# Changes to a minibinder against an actinomycete NUDIX hydrolase

Target, a NUDIX hydrolase from Actinomycetes: MDQRDEPARADRSDQSGQPDRSGQSDQLGQPDKPGQRDAVVAVLRRGDRLLVIERGPEARRSGYWAPLSGKVEPGESQAEALVREVREEVGLKVFPLAKVWESETDDRQFLLHWWTADVGEGERQGEGEGDGEGEVVMQPGEVSDARWVTVEEFLALEPTFAQDREFFERVLPEIPPPGSAQHPLSRPQ

Starting 67-residue minibinder: GPRRIIIDIPLEDDADRAEMEKYLPKTKAYYASQAPPDAITESVLEPVGGKLRLTITIYSPEEYRRR

Here is the predicted structure of the unmutated complex.
Amino acid sequence: MDQRDEPARADRSDQSGQPDRSGQSDQLGQPDKPGQRDAVVAVLRRGDRLLVIERGPEARRSGYWAPLSGKVEPGESQAEALVREVREEVGLKVFPLAKVWESETDDRQFLLHWWTADVGEGERQGEGEGDGEGEVVMQPGEVSDARWVTVEEFLALEPTFAQDREFFERVLPEIPPPGSAQHPLSRPQ
Amino acid sequence: GPRRIIIDIPLEDDADRAEMEKYLPKTKAYYASQAPPDAITESVLEPVGGKLRLTITIYSPEEYRRR
């Protein structure tokens, strides 16, 4: 029912290859349709790898590989939702950095807000909570697997969502790599 | 007026501010890279109502002179 990243495979001609944020003028005549809701997508990087998860048997679109995502709850900012979802689903403490992209699910039930966040790369060792290591701890039923993948490895996974592949192919290369904040004054270049 | 980006983050313990201060330059640099080359970007990190608020303000040169 909740079809947030549904890649509807029947003879699809929904060839809007790009998210359309200006398409906010909603469809007509649907007073029963829920309004579009907000969700966040976690762009978590360690070196040249990003965290992706396999959606679990209790999740919609079970078996799909995607970055972790979750709904924004009432009263919660997008950054707060990101921190909560990452902790709940994979047990990591993260610090949001920037919102870098928007996309919509195929059924347009959700506007997806893509956020980079740091997981304490290289400096949160030996002192976390629980194991003290910042290891992924999957929420059973919701997450069947979690992997730190390069872009090439993600693009080889199946099944995946078309909009997520667009992010990895087109958007991610324009986002500064993790740990590349060098001098505070590295401005123009 | 100038553009403002507000990022509210949970403030769960005293160390969260220090950690966010380490990451602030990355966030500022990202938003500066999205702005015109002559823009001036400022940032403020402050506790607000049990949250930690990062405000990034992006000025044109004219807006900066008037601020």
């Amino acid at each position: 029912m909740d079809q947030r990243d549904e890649p509807a495979r029947a003879d699809r001609s929904d060839q809007s290859g790009q998210p359309d944020r200006s398409g906010q003028s909603d469809q007509l005549g649907q007073p029963d349709k829920p309004g579009q809701r907000d969700a966040v997508v976690a762009v978590l990087r360690r070196g040249d790898r990003l965290l992706v998860i396999e959606r679990g048997p209790e999740a919609r679109r079970s078996g799909y590989w995607a970055p972790l995502s979750g709904k924004v709850e009432p009263g919660e900012s997008q950054a707060e939702a990101l921190v909560r979802e990452v902790r709940e689903e994979v047990g990591l403490k993260v610090f949001p950095l920037a919102k870098v992209w928007e996309s919509e699910t195929d059924d347009r039930q959700f506007l997806l807000h893509w956020w980079t966040a740091d997981v304490g790369e290289g400096e949160r060792q030996g002192e976390g909570e629980g194991d003290g290591e910042g290891e992924v701890v999957m929420q059973p039923g919701e997450v069947s697997d979690a992997r730190w993948v390069t872009v090439e490895e993600f693009l080889a996974l199946e099944p995946t969502f078309a909009q997520d592949r667009e992010f990895f192919e087109r958007v991610l290369p324009e986002i500064p790599p993790p740990g590349s904040a060098q001098h505070p004054l590295s401005r123009p270049q | 007026g100038p553009r403002r980006i507000i990022i509210d983050i949970p403030l769960e313990d005293d160390a969260d501010r220090a950690e966010m201060e380490k990451y602030l330059p990355k966030t500022k640099a990202y938003y500066a890279s999205q702005a015109p080359p002559d823009a001036i970007t400022e940032s403020v990190l402050e506790p607000v109502g049990g949250k930690l608020r990062l405000t990034i303000t992006i000025y044109s040169p004219e807006e900066y002179r008037r601020r």

The binder's first helix lay along the target strand from Phe95 to Val100, while its first strand and the following loop reached target Ser77, Glu80, Val83 and Trp115. All structures and binding outcomes were computed, not measured. Below, changed residues belong to the binder and their contact partners to the target.

## Y30D

Tyr30, in the first helix, rested against Ala98, Val100 and Pro176. With Asp there, predicted affinity decreased sharply. No reliable complex emerged, probably because a short, charged side chain could not cover this nonpolar patch.

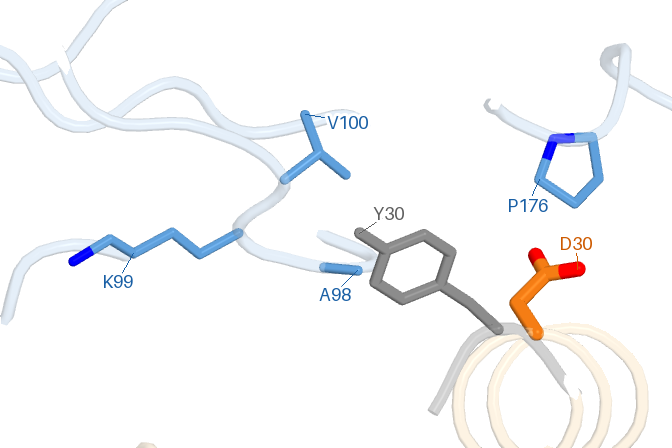
Y30D overlaid on the earlier pose near target Ala98, Val100 and Pro176, with the old side chain gray, the new orange and target residues blue. Here and below, any dashes link polar atoms that lie close in one sampled model; the text goes by what most predictions agree on, which may be fewer bonds.

## K51R

Lys51, in the third strand, formed a salt bridge with Glu80. Arg was predicted to be advantageous and became the current lead. It kept the bridge and added a hydrogen bond to the Gly75 backbone, suggesting that its broad guanidinium group could serve both partners.

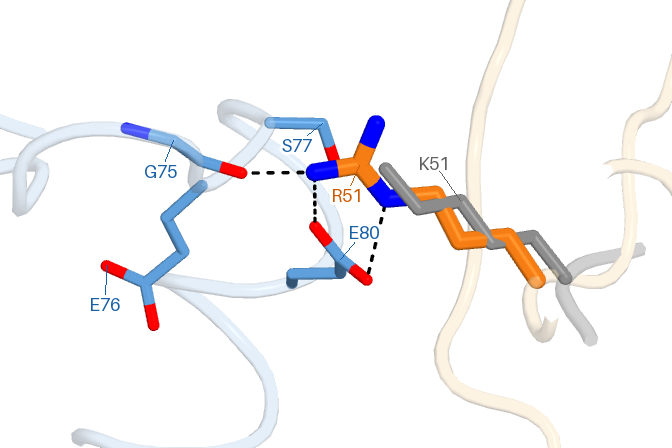
K51R beside target Gly75 and Glu80.

## T27F

Helix residue Thr27 touched Leu97 and hydrogen-bonded to its backbone. Phe was predicted to be severely damaging. The complex could not be modelled with confidence; the loss of a hydroxyl able to bond to the target strand may have contributed.

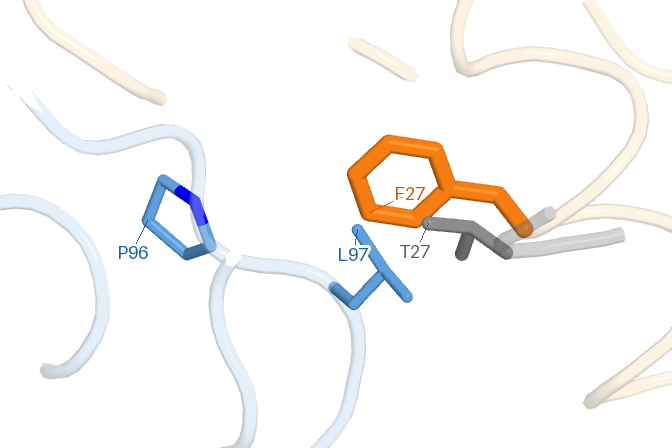
T27F beside target Pro96 and Leu97.

## D16E and M20R

In the first helix, Asp16 paired with Lys93 and Met20 lay against Phe95. Changing both greatly decreased predicted affinity and left no dependable model. A charge replacing nonpolar Met may have been costly, but neither change was tested alone.

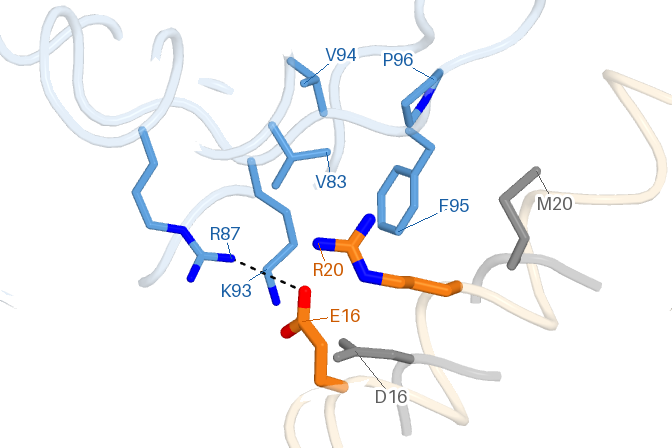
D16E and M20R near target Lys93 and Phe95.

## I9V

Ile9, in the first strand, only grazed Ala79, Glu80 and Pro96. Val left predicted affinity essentially unchanged and was not retained. The binder shifted and Val settled against Pro96, so the smaller side chain apparently sufficed.

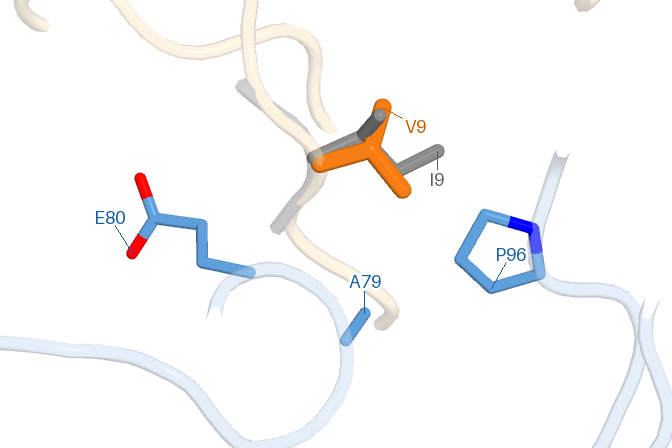
I9V near target Ala79, Glu80 and Pro96.

## E19W

Glu19, in the first helix, leaned on Phe95. Predicted affinity fell steeply with Trp. The ring reached Lys93, Val94, Phe95 and Gly120, but the binder moved, breaking the bridge from its Glu12 to Lys93 and the contact of its Tyr23 with Leu97. The added bulk probably displaced more useful interactions.

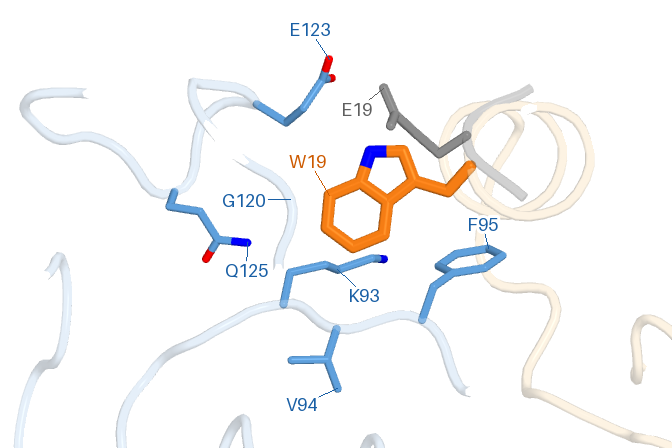
E19W among target Lys93, Val94, Phe95 and Gly120.

## R51L

Arg51 engaged Glu80 and the Gly75 backbone. Substituting Leu decreased predicted affinity. Leu still touched Glu80 but could form neither the salt bridge nor the hydrogen bond, which likely explained the decline.

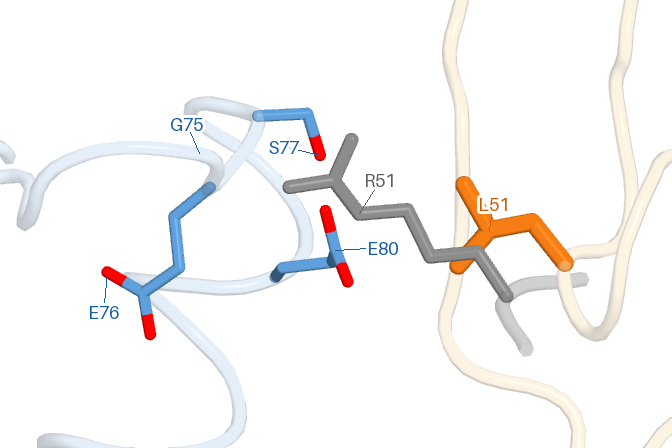
R51L beside target Gly75 and Glu80.

## R3E and K26Y

Arg3, in the first strand, had no persistent partner, while helix residue Lys26 touched Leu97 and paired with Asp118. Together the changes increased predicted affinity, and both entered the current lead. Glu3 remained free of the target. Tyr26 gave up the salt bridge but spread over Leu97 and Pro176 to Pro178, hydrogen-bonding to the Pro176 backbone. Aromatic rings suit proline surfaces, making Tyr26 the plausible contributor, although it was not isolated and the binder also moved.

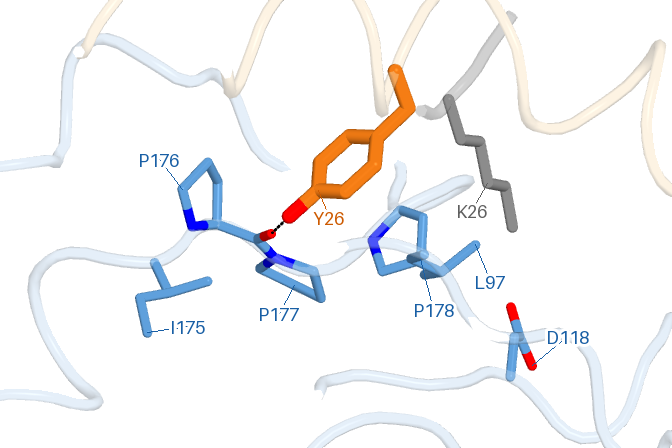
K26Y near target Leu97, Asp118 and Pro176 to Pro178.

## I6L

Ile6, in the first strand, made no lasting contact with the target. Leu was predicted to be tolerated, with no gain, and was not kept. It too lacked a partner, consistent with a neutral exchange of similar side chains.

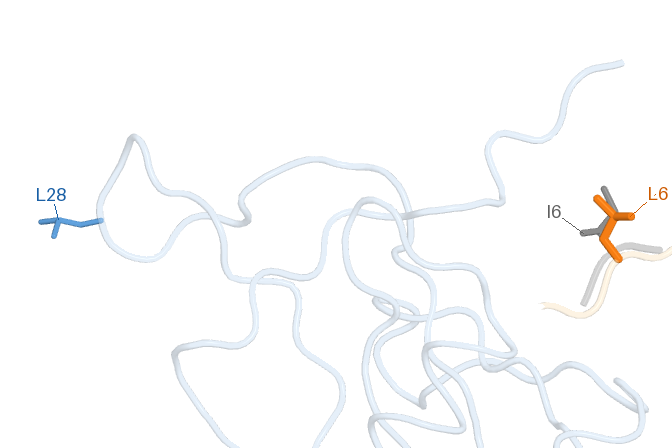
I6L near target Leu28.

## D16Y and T27Y

Asp16 paired with Lys93 and touched Phe95, and Thr27 bonded to the Leu97 backbone. With Tyr at both positions, predicted affinity held steady and the current lead stood. Tyr16 lay against Lys93 and Phe95 and bonded to the Val94 backbone, while Tyr27 touched Leu97 and bonded to the Pro96 backbone. These gains may have been offset by the lost Lys93 bridge and the separation of binder Tyr26 from Pro176. Position 27 could evidently house a ring, at least a hydroxyl-bearing one in this setting.

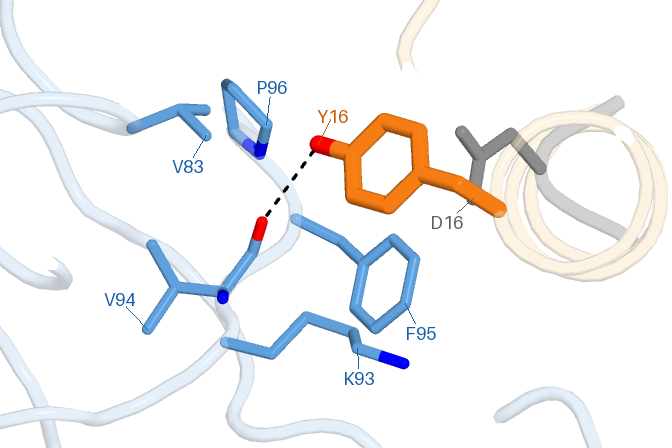
D16Y near target Lys93, Val94 and Phe95.

## I9V in the Tyr26 background

Ile9 now contacted Phe95 and Pro96. This time Val increased predicted affinity, and the variant became the current lead. Val touched only Pro96, and the repositioned binder brought its Tyr23 against Pro178 while losing other contacts. The contacts did not clearly explain the gain, which appeared to depend on the surrounding sequence.

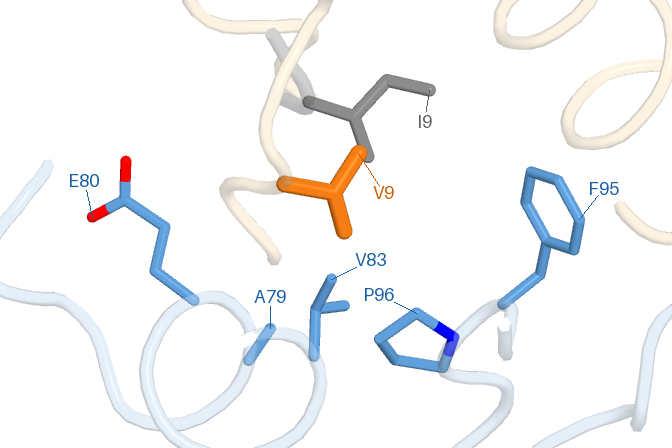
I9V near target Phe95 and Pro96.

## R51K

Arg51 still linked Glu80 and the Gly75 backbone. Reverting to Lys was predicted to be damaging. The salt bridge survived but the Gly75 bond did not, again suggesting that positive charge was only part of what Arg supplied.

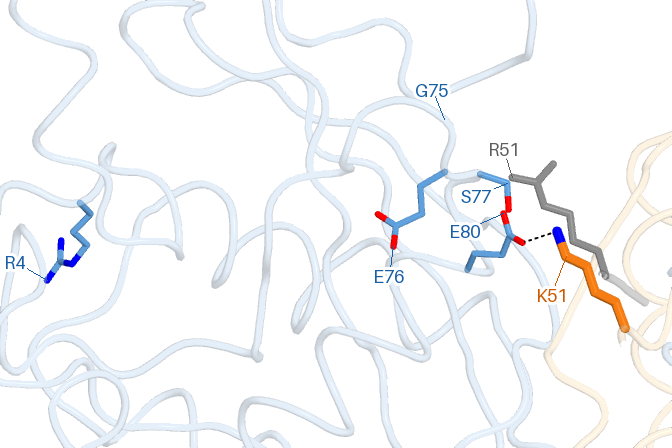
R51K beside target Gly75 and Glu80.

## P10A

Pro10, in the loop after the first strand, sat against Glu80 and Val83. Predicted affinity decreased with Ala. It lost Val83 and scarcely reached Glu80; the proline ring had probably both filled this spot and stiffened the loop.

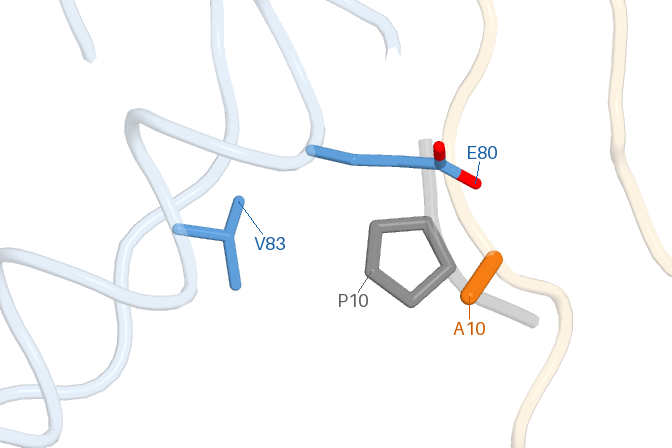
P10A beside target Glu80 and Val83.

## E3L and A29R

Glu3 had no regular partner, and helix residue Ala29 touched Pro184. The pair of changes was predicted to be highly damaging. Neither new side chain held a contact, and the binder adopted a different placement. The contacts did not show which change was responsible.

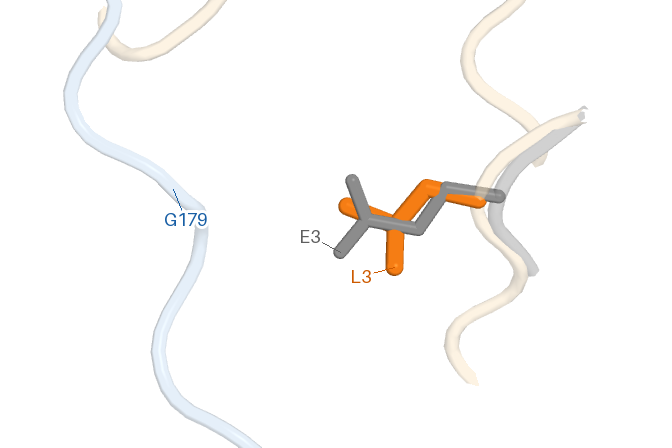
E3L near target Gly179, with the earlier binder overlaid on the new pose.

## Y23R

Tyr23, in the first helix, contacted Leu97 and Pro178 and hydrogen-bonded to Asp118. Arg raised predicted affinity and joined the current lead. It lay along Phe95 and Leu97 and formed a salt bridge with Asp118, while binder Glu19 no longer sat close to that like charge. A long side chain with a positive tip seemed well matched to a nonpolar surface bordered by an acid.

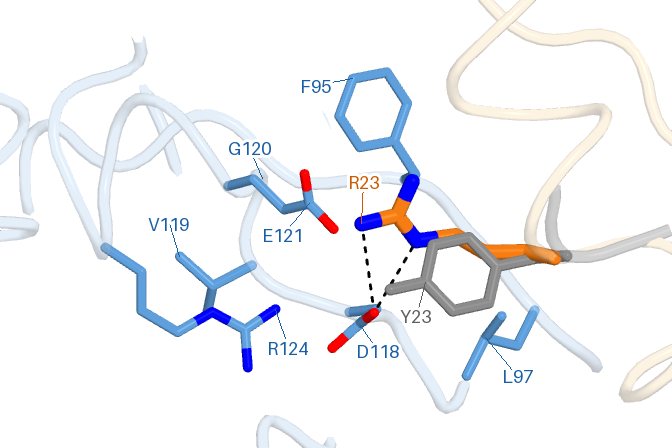
Y23R near target Phe95, Leu97 and Asp118.

## E12Y

Loop residue Glu12 formed salt bridges with Arg87 and Lys93. Tyr made no appreciable difference to predicted affinity and was not adopted. It found no stable partner, implying that these bridges contributed little net benefit.

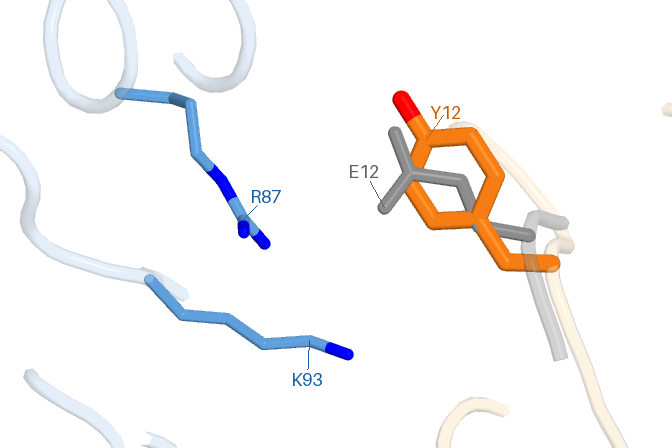
E12Y near target Arg87 and Lys93.

## R23Y and Y26E

Arg23 paired with Asp118, and Tyr26 covered Leu97, Pro176 and Pro178. The double change lowered predicted affinity. Tyr23 bonded to the Val119 backbone and Glu26 paired with Arg45, but these apparently did not make up for the Asp118 bridge and the proline contacts. The loss could not be divided between the changes.

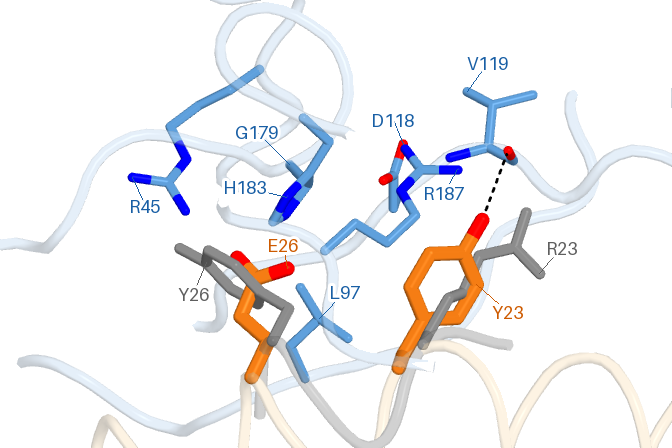
R23Y and Y26E near target Arg45, Leu97, Asp118 and Val119.

## Final design

The best design was the Y23R variant, which also carried R3E, I9V, K26Y and K51R. Its interface was modelled with confidence, and its predicted affinity was far above that of the starting binder.

Final sequence: GPERIIIDVPLEDDADRAEMEKRLPYTKAYYASQAPPDAITESVLEPVGGRLRLTITIYSPEEYRRR

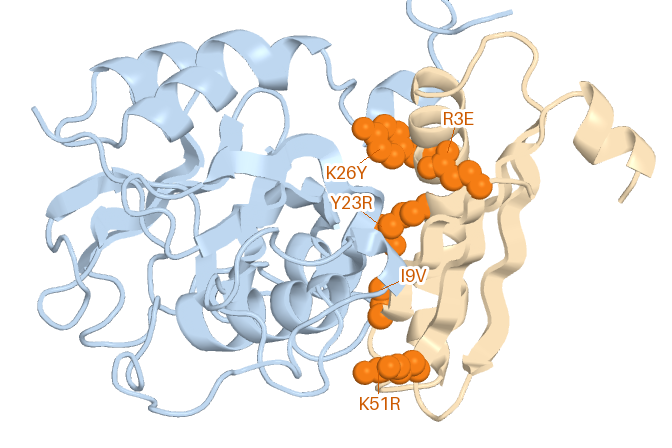
The final complex, with the target pale blue, the binder pale orange and side chains differing from the start as orange spheres.

## What the predictions favored

The predictions favored a binder helix covering the target strand from Phe95 to Val100. Along it, they preferred Arg23 to span Phe95 and Leu97 and pair with Asp118, and Tyr30 to cover Ala98 and Val100. Position 27 appeared to need a hydroxyl for bonding to the target backbone, and Tyr26, introduced alongside Glu3, suited the proline-rich target loop.

Around target Glu80, the models favored binder Arg51, which also reached the Gly75 backbone, and Pro10, which also touched Val83. A small nonpolar Val9 against Pro96 helped only in the later background, while the salt bridges of binder Glu12 appeared dispensable.

The predictions argued against Asp at binder position 30, Phe at 27, Trp at 19, Ala at 10, and Leu or Lys at 51. They also disfavored D16E with M20R, E3L with A29R, and R23Y with Y26E, each tested only as a pair.